Side-chain replacements in a nanobody against an isochorismatase-like protein

The target is an isochorismatase-like domain-containing protein from Alphaproteobacteria.

Target sequence: MSSRDLFGVTEADPPVLVCADLQCEYLAEGRKHLIADGDVIMARCRQLIALWRDNLWPVIHLKRIAQAAWFNPASNLTNWLDDFKPRPGELAFEHPLPSAYSSARFAEYMSNMRSMRCVLLGFSLDETVLSTVVDGFHRSHRYQVIADAVACRQACVGDVASYKLVVTKVISNFAGVLDSAELIGASGRLAV

Starting nanobody binder, numbered sequentially like the target: QVQLQESGGGLVQAGGSLRLSCAASGRTSSTYIMGWFRQAPGKEREFVAAVLLSFDFTYYADSVKGRFTISRDNAKNTVFLQMNSLKPEDTAVYYCAGSRRFSSLAAEQAYAYWGKGTQVTVSS

Modelled complex:
Amino acid sequence: MSSRDLFGVTEADPPVLVCADLQCEYLAEGRKHLIADGDVIMARCRQLIALWRDNLWPVIHLKRIAQAAWFNPASNLTNWLDDFKPRPGELAFEHPLPSAYSSARFAEYMSNMRSMRCVLLGFSLDETVLSTVVDGFHRSHRYQVIADAVACRQACVGDVASYKLVVTKVISNFAGVLDSAELIGASGRLAV
Amino acid sequence: QVQLQESGGGLVQAGGSLRLSCAASGRTSSTYIMGWFRQAPGKEREFVAAVLLSFDFTYYADSVKGRFTISRDNAKNTVFLQMNSLKPEDTAVYYCAGSRRFSSLAAEQAYAYWGKGTQVTVSS
Repeated sequence: MSSRDLFGVTEADPPVLVCADLQCEYLAEGRKHLIADGDVIMARCRQLIALWRDNLWPVIHLKRIAQAAWFNPASNLTNWLDDFKPRPGELAFEHPLPSAYSSARFAEYMSNMRSMRCVLLGFSLDETVLSTVVDGFHRSHRYQVIADAVACRQACVGDVASYKLVVTKVISNFAGVLDSAELIGASGRLAV
Repeated sequence: QVQLQESGGGLVQAGGSLRLSCAASGRTSSTYIMGWFRQAPGKEREFVAAVLLSFDFTYYADSVKGRFTISRDNAKNTVFLQMNSLKPEDTAVYYCAGSRRFSSLAAEQAYAYWGKGTQVTVSS
């Protein structure tokens, strides 16, 4: 393996993984936010989170919490999915609106870390992810969305695969888009 | 390249307070995170608190959140741990640590620089 870091990462500027809303609400049958292809997408998320943890790179968790019919803290559906609970030292930010920037603390974090490379995965591509990357673009915050580690809601126009392609194309105007194979194959390891 | 020296430990009664200091010297500009860890007799070293030095972003272990406060004085290259409402289970050797890169805040393997530790004993 070459001594070069993933994405040109240095000791001072490691990539940051942002995990959008890996919560029970998105797997709840009969609810508006149920995602498509959940098992496959979650498997990829686990692989990427493990990669970040193995390299001691920062992992950040977004949690949707709202006074609404969905993401309501009165329900157990706001809970992290079992495999996706934050570990000690991993930051977590609650956001009431779809954009992660509706969390004042997240906005502060990103404003002070503008030079960092942020990799984004999780749920849903067509709401939290979309809203966050558009908002981030206007704040000069750069995201790389991992196409095979994000999920669209099952209730969508047309078939889910076509819908996901369209939403991903829209997102590419505001963020970079990679699949996990491109990300992993670029380095395989971080030299520190 | 960075030397860390803790001070401010001691014996205190439960419910009391202590303020730990960590003075950093050497090439401190290469340090991105300062943290506090502790090790009780017979236990593994555990994370307590950390601060990202670029903008004073703080993070705390659940066991100390609301009771301990990490802060710093950039002019003096010093990081503080204010420990309030101390409990006997807070008894430990407290270590100051520094990371050469922005990384996981609680993973001790990410910290390159370590002080020698200061004893905190909380009597019941």

All structures and effects described here come from computation, and none was measured by experiment.

The first trial is F102W/A110N in CDR3, and with it binding is predicted to weaken. In the parent, the best design so far, binder Phe102 rests against target Pro58 and Met113, while binder Ala110 only grazes target Leu56. The variant has no reliable pose. Tryptophan may be too bulky here, though the two replacements cannot be separated, and neither is kept.

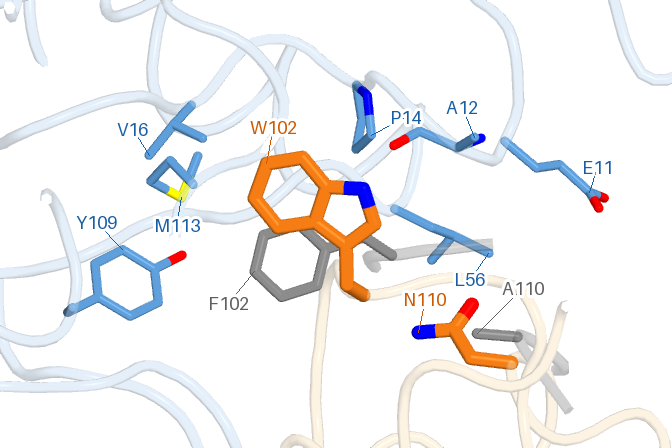
F102W/A110N, with old side chains gray, new ones orange and target residues, including Leu56, Pro58 and Met113, blue. Each close-up shows one of several predicted models, with close polar atoms joined by dashes; only those that persist from model to model count as bonds in the text.

In silico, F57M/T58Q/Q109R should not appreciably alter affinity. Phe57 in CDR2 lies against target Leu91, Phe93, Arg105 and Tyr109, of which methionine keeps only Leu91. Binder position 58 loses its backbone hydrogen bond to target Arg105, while the new Arg109 in CDR3 settles against target Leu56. That gain may offset the losses, and the parent stays.

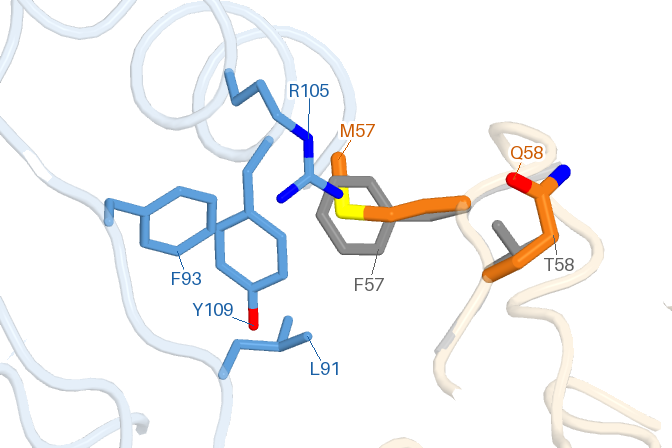
F57M/T58Q near target Leu91, Phe93, Arg105 and Tyr109.

For the binder in complex with the target, A106L is computed to be an affinity-reducing change. Ala106 in CDR3 sits against Pro88 in a target loop, and with leucine no dependable pose emerges. The site probably has room for a methyl group but not a larger, branched side chain. Alanine stays.

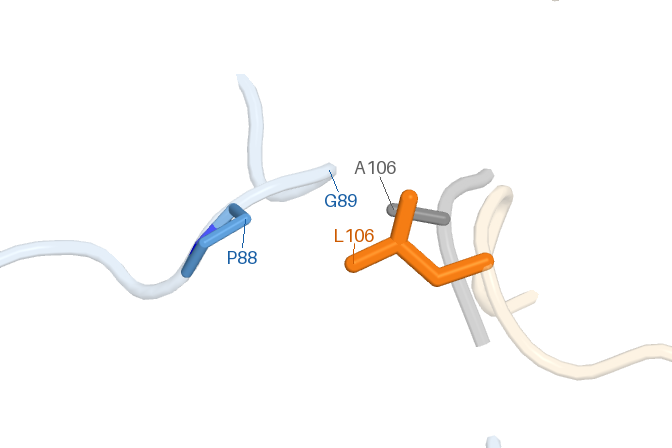
A106L beside target Pro88 and Gly89.

As for Y32N, predicted binding is essentially unaffected. Tyr32 in CDR1 touches target Ala12, whereas asparagine finds no lasting partner. The ring's contact seems to be worth little in this pose, and the parent is retained.

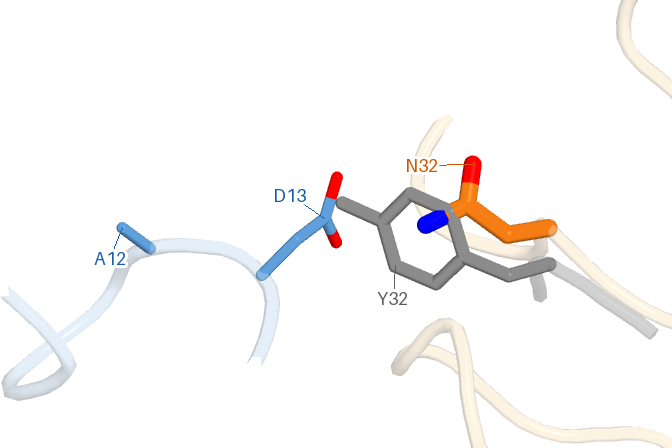
Y32N near target Ala12 and Asp13.

Against the parent, the T31L/F57Y/S104N variant wins on predicted affinity by a wide margin. In CDR2, Tyr57 keeps a ring against target Leu91 and Phe93 and adds a hydrogen bond to the backbone of Ala92, on a target strand. In CDR3, position 104 trades a backbone hydrogen bond with target Leu56 for an asparagine that bonds to the backbone of target Pro88 and leans on Gly89. Position 31 in CDR1 makes no consistent contact either way.

The pose also shifts: binder Tyr32 leaves target Ala12 for Asp13 and Arg114, the backbone of binder Ser30 bonds to that arginine, and binder Ala106 leaves target Pro88. Polar groups meeting exposed target backbone may help, but no single replacement can be credited. This variant becomes the parent.

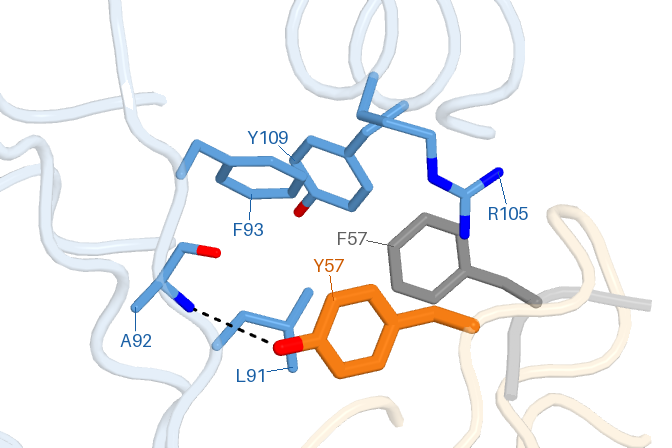
F57Y among target Leu91, Ala92, Phe93, Arg105 and Tyr109.

With S54R/F102D, modelled binding improves. Ser54 in CDR2 hardly reaches target Asn112, but the longer arginine bonds to its backbone and lies along both Asn112 and Arg114. Binder Phe102, by now against target Val16, Pro58, Leu91 and Tyr109, becomes an aspartate that keeps Pro58 and hydrogen-bonds to Tyr109, whose hydroxyl is a natural partner for a carboxylate. Binder Ala106 regains target Pro88, while binder Tyr59 loses it and binder Tyr57 loses its bond to target Ala92. Both replacements are carried forward.

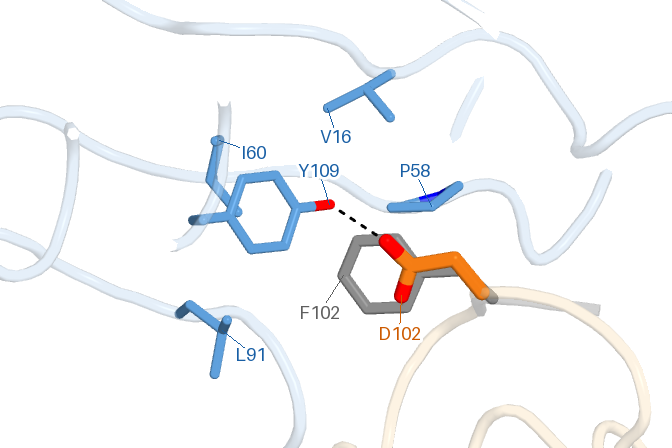
F102D among target Val16, Pro58, Leu91 and Tyr109.

In silico, Y57N/L105H should lower affinity sharply. Tyr57 in CDR2 covers target Leu91, Phe93 and Arg105. Leu105 in CDR3 also presses on target Leu91 and Gly89, pairing backbone to backbone with the latter. No credible pose remains, plausibly because both replacements put polar groups against a hydrophobic patch. They are dropped.

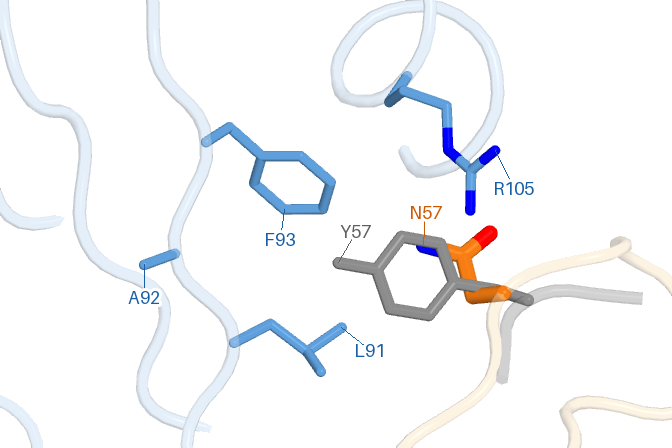
Y57N overlaid on the parent's pose, near target Leu91, Phe93 and Arg105.

In the complex, S30L/R101D is computed to be a strongly affinity-reducing change. Ser30 in CDR1 just brushes target Arg114, and Arg101 in CDR3 rests on target Pro14. The variant cannot be placed with confidence. Reversing a charge near target Asp13 could be responsible, although the leucine may contribute. The parent stands.

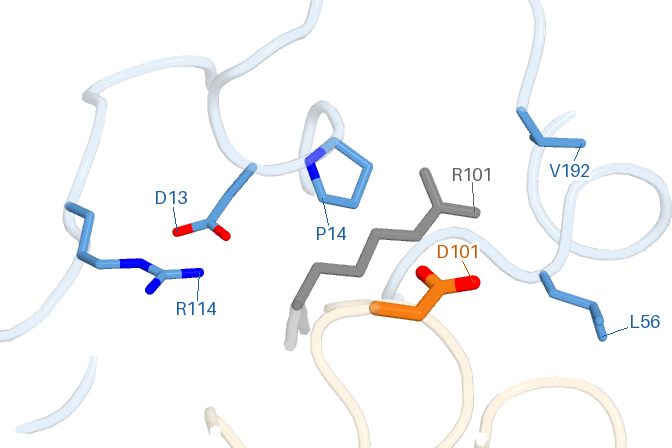
R101D overlaid on the parent's pose, near target Asp13, Pro14 and Arg114.

In the case of D102G, predicted binding suffers badly. Glycine removes the CDR3 side chain that bonds to target Tyr109, leaving only faint contact with target Pro14 and Pro58. Binder Tyr32 and Arg54 come away from target Arg114, and binder Phe55 moves from target Asn112 toward Phe93 and Arg105. Aspartate appears to hold the surrounding interface in place, and it is kept.

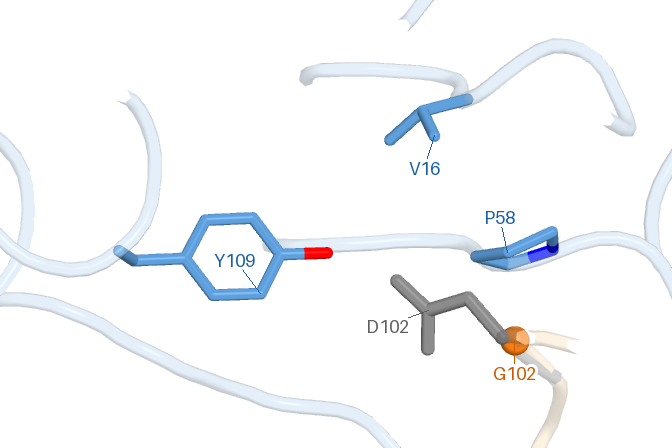
D102G near target Val16, Pro58 and Tyr109.

Against the parent, the R101M variant loses heavily on predicted affinity and has no trustworthy pose. Methionine could in principle lie on target Pro14 as the arginine does, so that contact does not explain the result. Since both variants at this CDR3 position give up the positive charge, the charge itself may matter. Arginine stays.

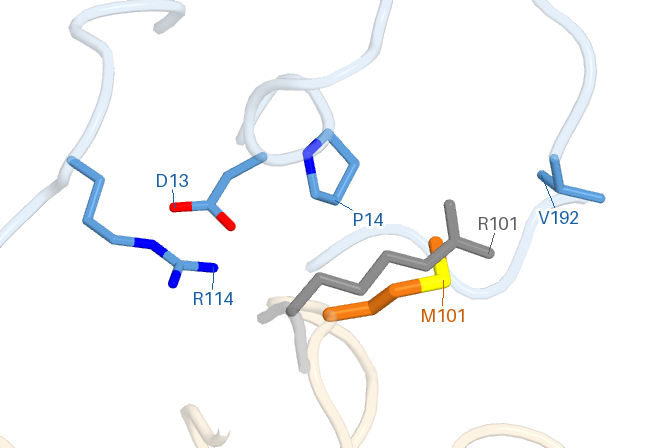
R101M overlaid on the parent's pose, near target Asp13, Pro14 and Arg114.

With R54N, binding is expected to weaken greatly. The shorter CDR2 side chain scarcely meets target Asn112, losing the bond to its backbone and the contact with target Arg114. New contacts from binder Phe55 to target Arg105 and from binder Tyr59 to target Pro88 do not compensate. Arginine's reach seems useful in this parent, which is retained.

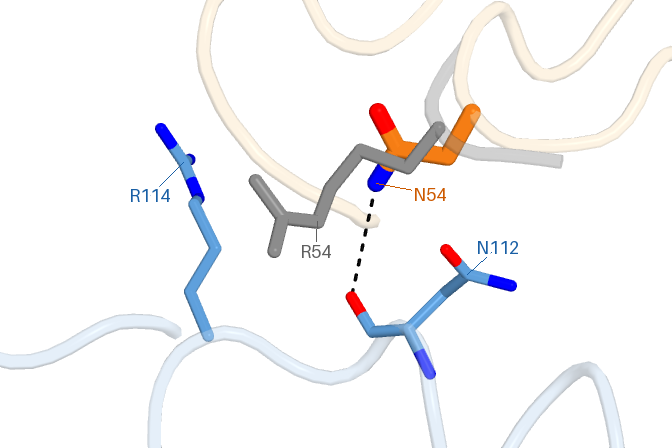
R54N beside target Asn112 and Arg114.

In silico, Y32D should lower affinity substantially. The CDR1 tyrosine lies against target Arg114, and aspartate forms a salt bridge there but also comes close to the like charge of target Asp13. Binder Arg100 loses its backbone bond to target Arg114, and binder Tyr57 cedes target Phe93 and Arg105 to binder Phe55. Uncharged asparagine was tolerated here in the earlier pose, so repulsion may be the problem. Tyrosine stays.

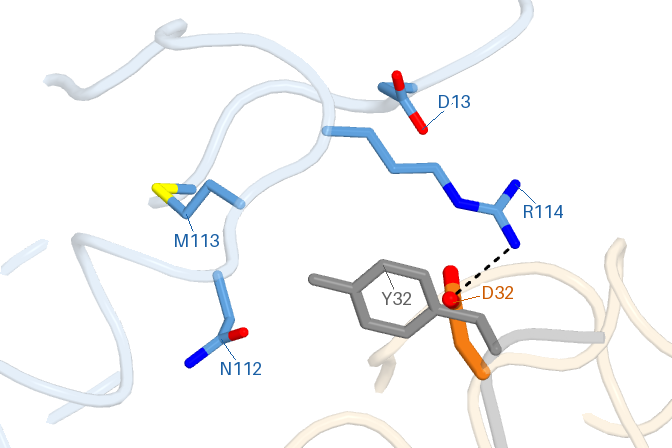
Y32D among target Asp13, Asn112, Met113 and Arg114.

For the bound nanobody, R54S/S103A is computed to be roughly affinity-neutral. Binder Ser54 still touches target Asn112, without arginine's hydrogen bond or its contact with target Arg114. In CDR3, Ala103 gives up serine's bond to the backbone of target Leu56, but binder Asn104 now pairs with that backbone and binder Ala107 meets the same leucine. A gain in CDR3 may be masking a loss in CDR2. The parent is unchanged.

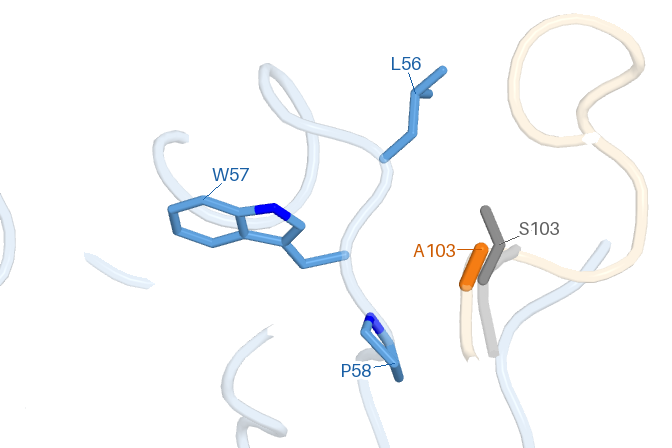
S103A beside target Leu56, Trp57 and Pro58.

Turning to L52M/R100W, modelled binding suffers severely. In the parent, Leu52 in CDR2 sits against Tyr109 on a target helix, and the backbone of Arg100 in CDR3 bonds to target Arg114. The variant yields no convincing pose, so the contacts cannot show whether the flexible methionine, the bulky tryptophan or the lost charge is responsible. Neither replacement is kept.

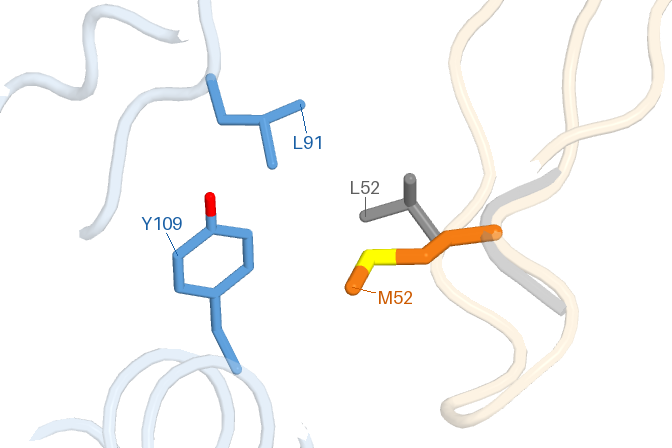
L52M overlaid on the parent's pose, near target Leu91 and Tyr109.

Against the parent, the S103G variant wins on predicted affinity. Like alanine, glycine forfeits this CDR3 position's hydrogen bond and only skims target Leu56, Trp57, Pro58 and Gly89. Binder Asn104 gains backbone pairing and side-by-side contact with target Leu56, which binder Ala107 also reaches. Removing the hydroxyl probably lets the loop seat more closely, so a lost bond can be repaid by the neighbors. This variant becomes the parent.

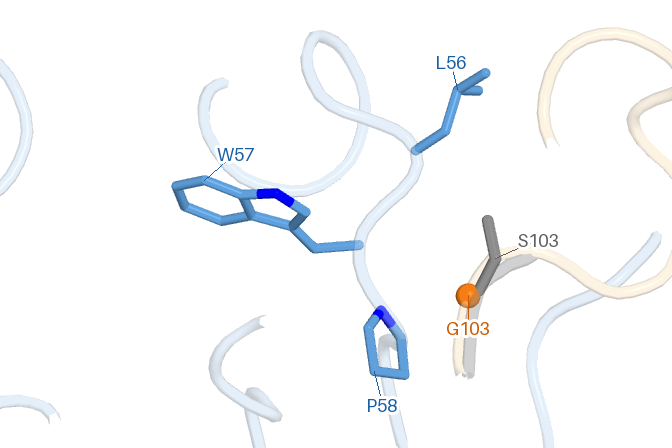
S103G beside target Leu56, Trp57 and Pro58.

With F55Y/Y59W/L105Y, predicted binding weakens drastically. In CDR2, Phe55 lies along target Glu108, Tyr109 and Asn112. Tyr59 in CDR2 and Leu105 in CDR3 each bond to the backbone of target Gly89 and press on Gly89 and Leu91. All three replacements add bulk, and no reliable pose survives, which suggests crowding without showing where. They are discarded.

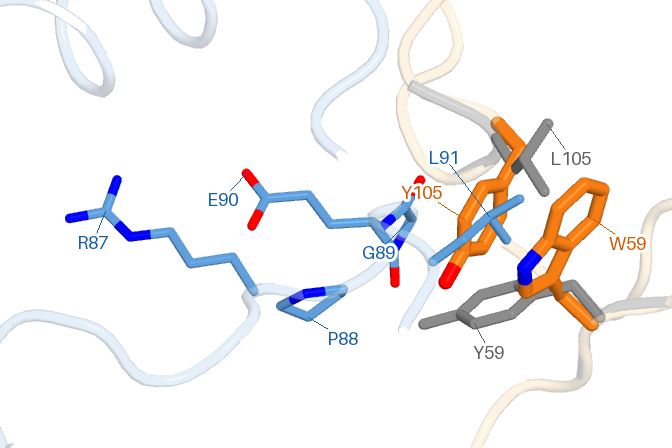
Y59W/L105Y overlaid on the parent's pose, near target Pro88, Gly89 and Leu91.

In silico, S30G/Y32H/L52R should lower affinity considerably. In CDR1, position 30 stays marginal, while His32 loses target Arg114 and only grazes Asp13. In CDR2, Arg52 leaves target Tyr109 for Leu91, bringing a charge to a hydrophobic spot that probably suits it poorly. Binder Phe55, Tyr57 and Asn104 also lose contact with target Asn112, Arg105 and Leu56, respectively. The parent stays.

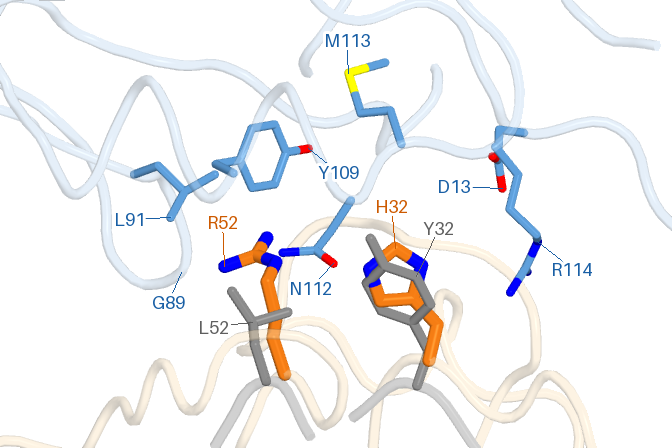
L52R/Y32H among target Asp13, Leu91, Tyr109 and Arg114.

In the complex, R54T/Y57Q/Y59L, all in CDR2, is computed to be an affinity-reducing change. Thr54 touches target Asn112 but loses its backbone bond and target Arg114. Gln57 keeps target Leu91 and Phe93 and bonds to Arg105, while Leu59 keeps target Gly89 and Leu91 without tyrosine's hydrogen bond. The backbones of binder Phe55 and Asp56 also bond to target Arg105, yet these gains apparently do not repay the lost rings and reach. The parent is retained.

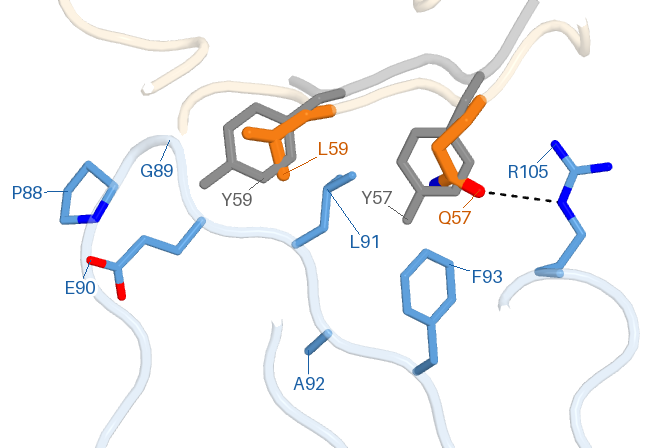
Y57Q/Y59L among target Gly89, Leu91, Phe93 and Arg105.

The best design overall carries T31L/S54R/F57Y/F102D/S103G/S104N. Its interface is modelled with confidence, and its predicted binding is far better than that of the starting nanobody.

Final sequence: QVQLQESGGGLVQAGGSLRLSCAASGRTSSLYIMGWFRQAPGKEREFVAAVLLRFDYTYYADSVKGRFTISRDNAKNTVFLQMNSLKPEDTAVYYCAGSRRDGNLAAEQAYAYWGKGTQVTVSS

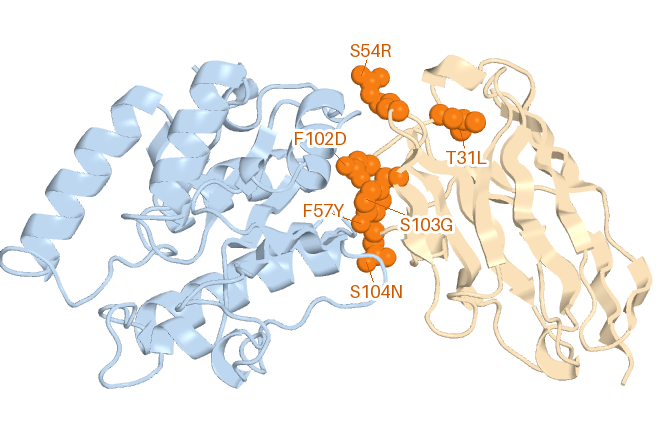
The final complex, with the target pale blue, the binder pale orange and side chains that differ from the start as orange spheres.

Against this target, the predictions favor hydrophobic cover edged with hydrogen bonds. Binder Tyr57, Tyr59 and Leu105 cover the patch around target Leu91, while binder Leu52 and Phe55 meet the helix at target Tyr109. Binder Asp102 supplies a short polar partner for that tyrosine, and the long Arg54 reaches target Asn112 and Arg114, with binder Tyr32 also on Arg114. Binder Asn104, Tyr59 and Leu105 bond to the target's backbone at Leu56, Pro88 and Gly89. Elsewhere in CDR3, the predictions favor arginine at 101, glycine at 103 and a small residue at 106.

They disfavor an acid at binder position 32, uncharged or acidic replacements of Arg101, removal of the side chain at 102 and leucine at 106. On the weaker evidence of combined replacements, they also disfavor added bulk or more polar side chains around target Leu91.